Engineer: The target is an N-acetyltransferase domain-containing protein, or possibly one domain of it: MTGLSFRTAVAADLPRVVALIADDAIARSRTGEVGPPHEAAFASIDADPHNELVVVELDGEVVGTMQLTVIPGISRNGASRLLVEAVRVDRRLRGQGVGRAMMAWAHAWGVARGCTLAQLTSDKQRADAHRFYRSIGYEQSHEGFKRPLPPR

The starting design is a 66-residue minibinder: MITKKDLKLLKKFELNGKNFELYQEISNPDFQVIYADGGKPVAILIKGELYVSADYTPEEALELAR

The two are predicted to dock like this:
């Protein structure tokens, strides 16, 4: 896919990023509702040198987003891990290699920061996403467990 | 495939006073990446398709792909 470019998200991207993450509105909505929780989260990401919210542009339009995190670790002899989260591609562009390019960018981003392992989680019901990640070398080797924490 | 020891340095070069390094993945020769000083990816090449940082003009991107 020619014409794709990658950059750090700015605050003005938030409505588009939220729309891409919302999933069930992607085909119809180019923007999503942004509230104080989104703005606070963005500010935290922007201030964190281990974190980057990345957007993908095609012809000046944001068509994809992902969040990248370096996780320093002790458990693997001091190795850092790359966590890839919230990978979203505009529904109109799925199946055209955008996701593959995004993951390659993410891996290059992580290598530069000393990461030796890339990891992600995908909803158990997303068989198409599971096939995609396996096709680019991810192994489905672990179980994910989630528990809500009390509000502050 | 995610560590630098899986990347082969092909070329170091300078453009507009900035230094860059071009690497190729050893296990996947169709993949190349250009890093700028400070380790930020500037461009990747996948089977001849170029993907660049939005921080570079089309002319700069073509020079980087060279």

Where do they meet?

Analyst: The binder's sheet lies against the target helix around Ala101 to Ala112, and its fifth strand runs beside the target strand from Ser5 to Thr8. Every structure and binding outcome here is computed, and none is measured. Each step is compared with the parent sequence, the best design up to that point.

Engineer: Does Y35W gain or lose affinity for the target?

Analyst: It is predicted to lose affinity. The binder's Tyr35, in the third strand, rests against target Ala108 and Ala112 and hydrogen-bonds to the Ala108 backbone. The variant has no reliable placement, but I infer that tryptophan, bulkier and lacking the hydroxyl, cannot reproduce that fit.

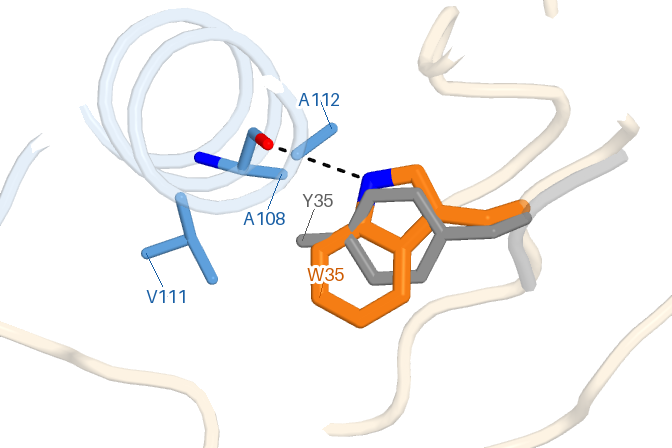
Y35W near target Ala108, Val111 and Ala112, with the old side chain gray, the new one orange and target residues blue. Dashes in these pictures mark polar contacts in a single prediction; the discussion ignores those that don't recur across predictions.

Engineer: Would P41D outcompete the parent sequence?

Analyst: No, it is predicted to lose. Binder Pro41, in the fourth strand, sits against target Trp105, Ala108 and Trp109. How the variant docks is uncertain, but burying a carboxylate against this nonpolar patch would probably cost it water without supplying a partner.

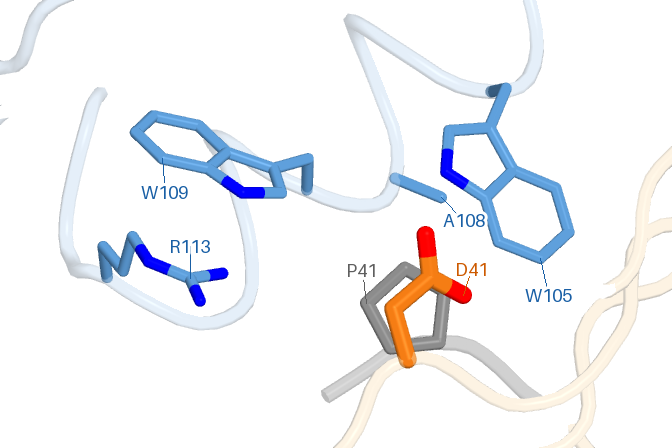
P41D overlaid on the parent's pose, with target Trp105, Ala108, Trp109 and Arg113.

Engineer: What is the expected affinity change for A43E?

Analyst: A predicted decrease. Binder Ala43, also in the fourth strand, only grazes target Trp105. The variant's position is unresolved, though a longer, charged side chain may be hard to accommodate beside that ring.

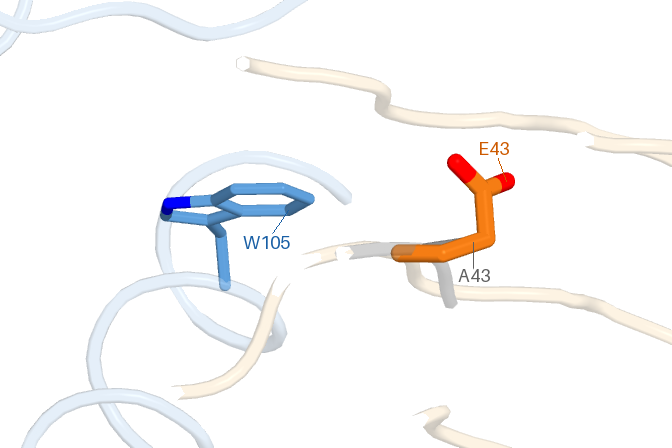
A43E overlaid on the parent's pose, with target Trp105.

Engineer: Does I2Q/E49P/A54K weaken the interaction?

Analyst: Yes, it is predicted to, and no dependable complex emerges. In the parent, the binder's loop residue Ile2 nestles among target His107, Val111, Thr116, Leu117 and Ala118. Binder Glu49 hydrogen-bonds to the backbone of target Met1, while binder Ala54 pairs backbones with Phe6 and touches Arg7. Glutamine is less hydrophobic, proline can distort a strand, and lysine may repel Arg7, but their effects cannot be separated.

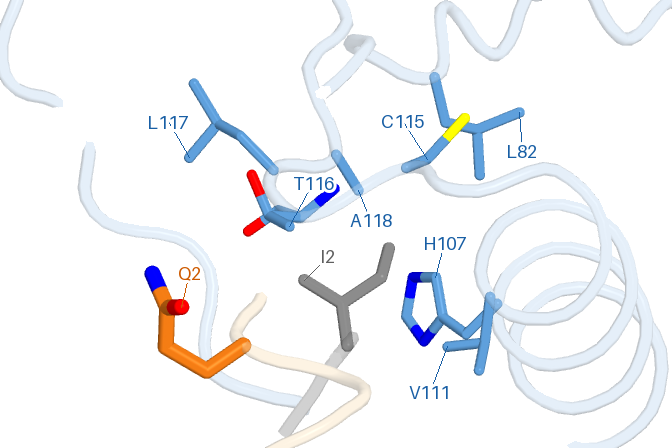
I2Q with target residues including His107, Val111, Thr116, Leu117 and Ala118.

Engineer: Is S53N a stronger binder than the parent, or a weaker one?

Analyst: A stronger one in the predictions, so it is carried forward. Binder Asn53, in the fifth strand, leans on target Trp105 as serine does, and neighbouring Val52 gains contact with target Ser5. The slightly larger amide may seat this strand better.

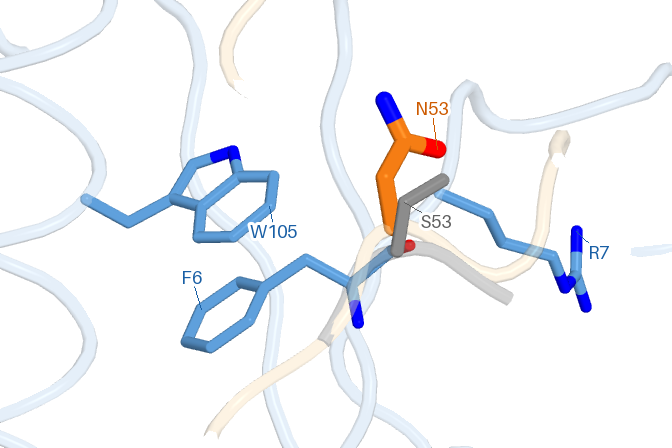
S53N with target Phe6, Arg7 and Trp105.

Engineer: Does Y35S gain or lose affinity?

Analyst: It suffers a large predicted loss, with no trustworthy bound structure. Serine keeps a hydroxyl, but is probably too short to reach the backbone of target Ala108, and it has no ring to cover Ala108 and Ala112.

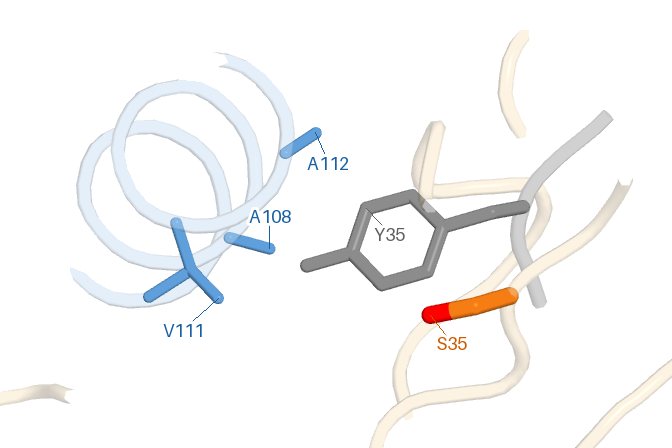
Y35S with target Ala108, Val111 and Ala112.

Engineer: With Asn53 in place, would P41D outcompete the parent?

Analyst: No, it is predicted to lose by a wide margin. Again the docking is uncertain. Replacing proline's nonpolar contact with a charge beside target Trp105 and Trp109 seems unfavorable in either background.

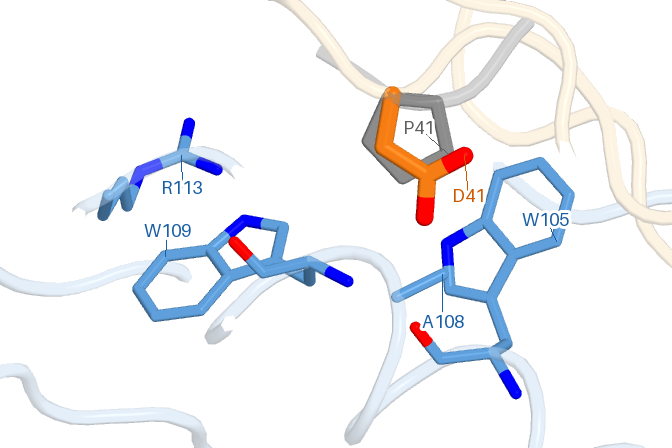
P41D overlaid on the pose of the Asn53 parent, with target Trp105, Ala108, Trp109 and Arg113.

Engineer: What affinity change is expected for K40F?

Analyst: A large predicted decrease. Binder Lys40, in the fourth strand, just brushes target Thr8, Glu52 and Arg113, and the variant cannot be placed reliably. A flexible, charged side chain may suit this polar rim better than an aromatic ring, but such light contacts hardly explain so large a drop.

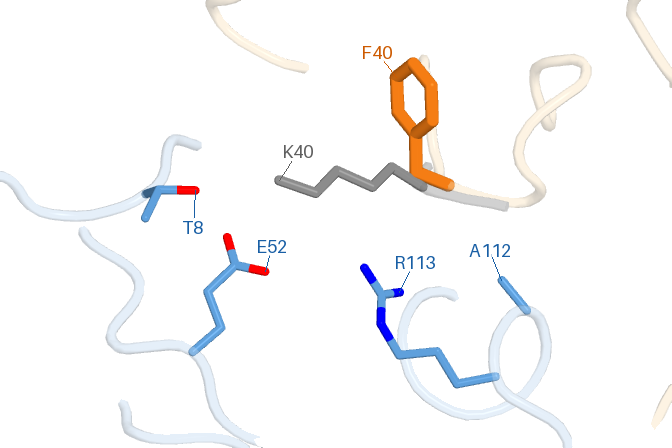
K40F with target Thr8, Glu52, Ala112 and Arg113.

Engineer: Does L7P/Y35M/D55G weaken the interaction?

Analyst: Yes, greatly, according to the prediction, which leaves the binding mode unresolved. Binder Leu7 only skims target Val111, but proline could disrupt its strand. Methionine lacks Tyr35's ring and hydroxyl. Glycine removes the side chain of binder Asp55, a loop residue that touches target Arg7 and hydrogen-bonds to Thr8. Any of these could contribute.

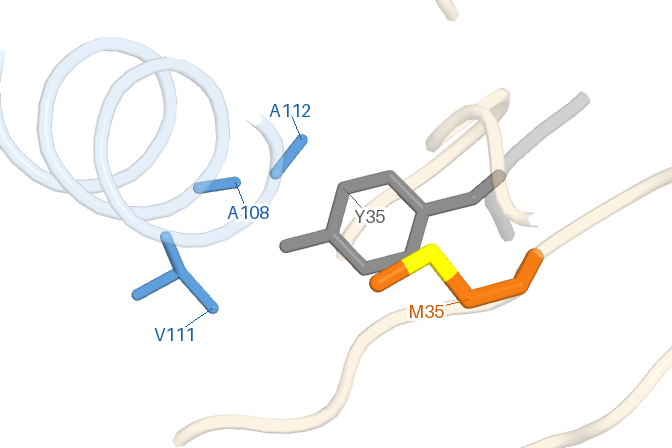
Y35M with target Ala108, Val111 and Ala112.

Engineer: Is D55E a stronger binder or a weaker one?

Analyst: It is predicted to be stronger and becomes the parent sequence. Binder Glu55 keeps the hydrogen bonds to target Thr8, including its backbone, while the close contact with Arg7 drops away. Extra reach might ease the geometry, but no new contact accounts for the gain.

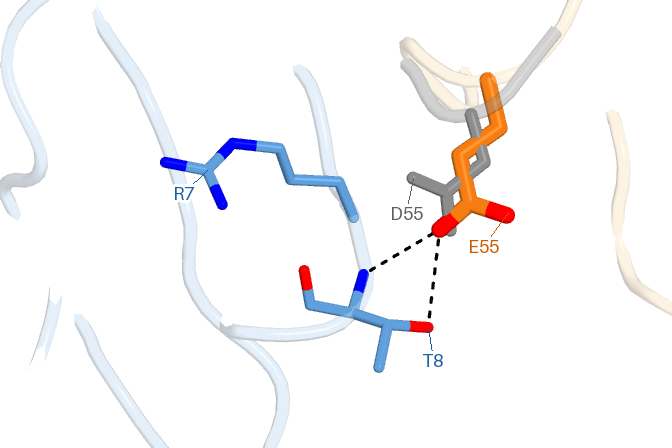
D55E with target Arg7 and Thr8.

Engineer: Does K4L/Y51L/V52P gain or lose affinity?

Analyst: It loses heavily in the prediction and finds no convincing placement. In the parent, binder Lys4 lies against target Val111. Binder Tyr51 touches target Leu4, Phe6 and Ala101 and hydrogen-bonds to the Met1 backbone, a bond leucine's side chain cannot make. Binder Val52 pairs backbones with Phe6, and proline has no amide hydrogen to donate. Disrupted strand pairing is plausible, though no edit is isolated.

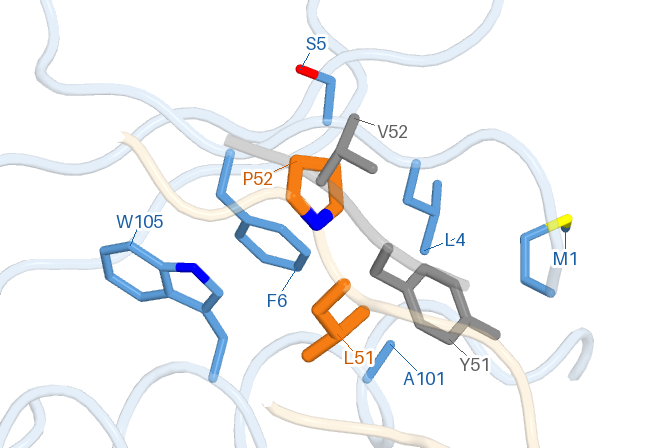
Y51L/V52P with target Met1, Leu4, Ser5, Phe6, Ala101 and Trp105.

Engineer: Would E55R outcompete the parent?

Analyst: No, it is expected to fall far behind, and its bound arrangement is unclear. Arginine probably cannot replace binder Glu55 as a hydrogen-bond acceptor at target Thr8, and it would bring positive charge near Arg7.

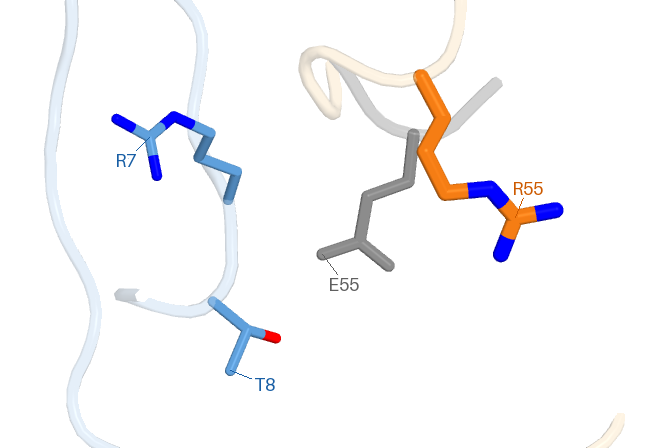
E55R with target Arg7 and Thr8.

Engineer: What is the expected affinity change for A54L?

Analyst: A predicted decrease. Binder Leu54 keeps alanine's backbone bond to target Phe6 and adds contact with Ser5, Arg7 and Glu57. However, binder Val52 loses Ser5, and binder Glu55 comes close to the like-charged target Glu52. Leucine's bulk against polar residues may shift the loop, so extra contact need not help.

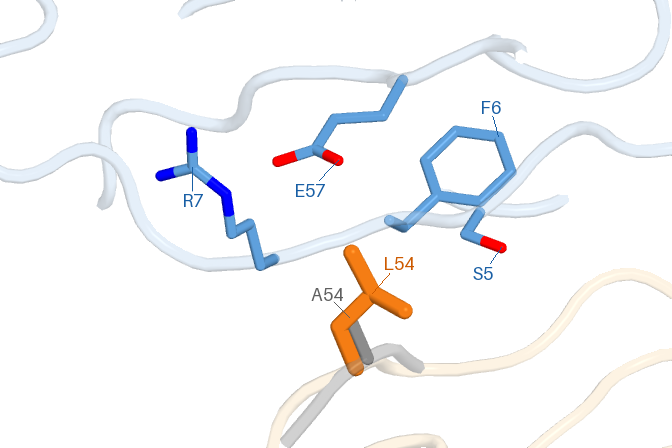
A54L with target Ser5, Phe6, Arg7 and Glu57.

Engineer: Does P41I weaken the interaction?

Analyst: No, it is predicted to tighten, and the edit is kept. Binder Ile41 meets the same target Trp105, Ala108 and Trp109 as proline, and the backbone of binder Gly39 gains a hydrogen bond to Arg113. Isoleucine favors strands and may fill this greasy patch better, which also fits aspartate's poor showing here.

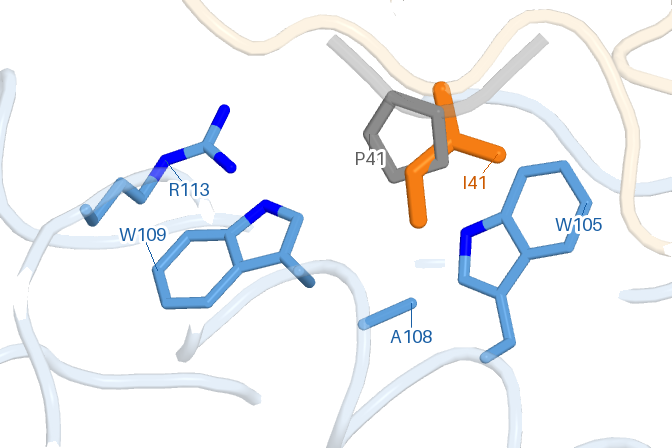
P41I with target Trp105, Ala108, Trp109 and Arg113.

Engineer: Is E55D stronger or weaker than this parent?

Analyst: Neither: it is predicted to bind about equally, so Glu55 stays. Binder Asp55 has no lasting contact, whereas glutamate in this parent reaches target Arg7 and Thr8, and the Gly39 bond to Arg113 also goes. Meanwhile binder Ile2, Phe31 and Val33 pick up target His107, Ala104 and Ala108, respectively, perhaps compensating. Glutamate's earlier advantage appears to depend on context.

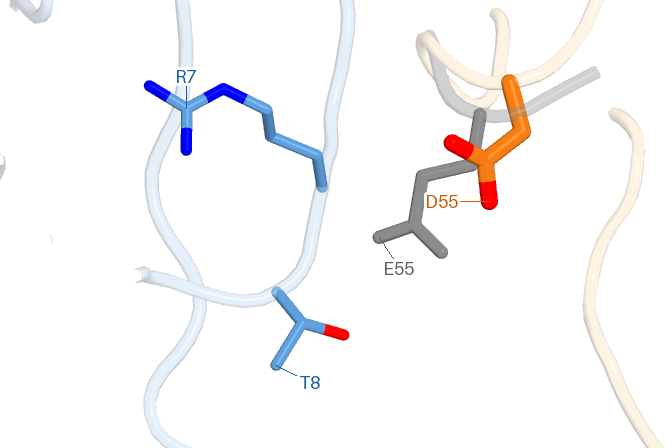
E55D with target Arg7 and Thr8.

Engineer: Does F13Q/N16D/A65I gain or lose affinity?

Analyst: It is predicted to gain, and all three edits enter the parent sequence. They sit in the binder's first strand, a loop and its helix, and none holds a contact with the target before or after. Binder Phe31 gains target Ala104, while Gly39 loses its bond to Arg113. The benefit may come through the binder's fold, but the contacts do not explain it, and no single edit can take credit.

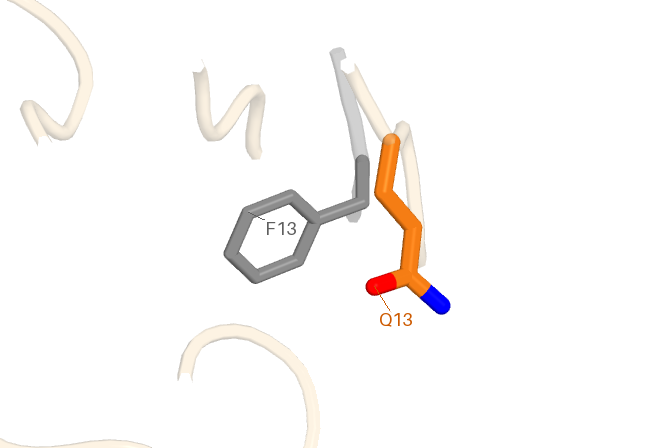
F13Q, with no target residue near enough to be drawn.

Engineer: Would V52Y outcompete the parent?

Analyst: Plausibly not; they look evenly matched in the predictions, so Val52 stays. Binder Tyr52 preserves the backbone pairing with target Phe6 and the contact with Ser5, and adds Leu4. Binder Glu49 gains target Thr2, but Glu55 lets go of Arg7 and Thr8. Gains at one end of the strand may offset losses at the other.

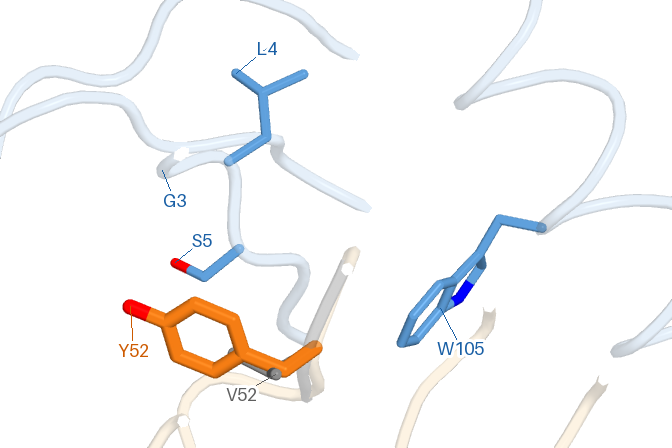
V52Y with target Gly3, Leu4, Ser5 and Trp105.

Engineer: Which design comes out best overall?

Analyst: The one carrying F13Q/N16D/P41I/S53N/D55E/A65I, which is predicted to bind far better than the start, with a confidently modelled interface: MITKKDLKLLKKQELDGKNFELYQEISNPDFQVIYADGGKIVAILIKGELYVNAEYTPEEALELIR

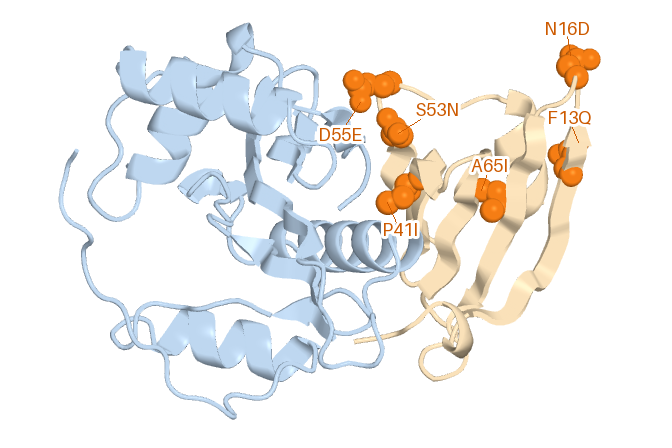
The whole final complex, with the target pale blue, the binder pale orange and side chains that differ from the start as orange spheres.

Engineer: What does this target want from a binder?

Analyst: The predictions favor nonpolar cover for its helix. Binder position 41 does best with isoleucine against target Trp105, Ala108 and Trp109. Position 35 favors tyrosine over tryptophan or serine, probably for its combination of ring and hydroxyl. Binder Ile2, Phe31, Val33, Ile44 and Ile46 extend that cover, although none is varied alone.

Along the target strand, the predictions favor backbone pairing with Phe6 through binder positions 52 and 54, with Tyr51 packed alongside. Position 52 accepts valine or tyrosine, 53 prefers asparagine to serine, and 54 prefers alanine to leucine. Position 55 favors an acidic side chain, though its bonds to Thr8 can be traded for other contacts.

The predictions argue against acidic residues at binder positions 41 and 43, phenylalanine in place of Lys40, and arginine at 55. New prolines in the strands also look risky, though they appear only alongside other edits.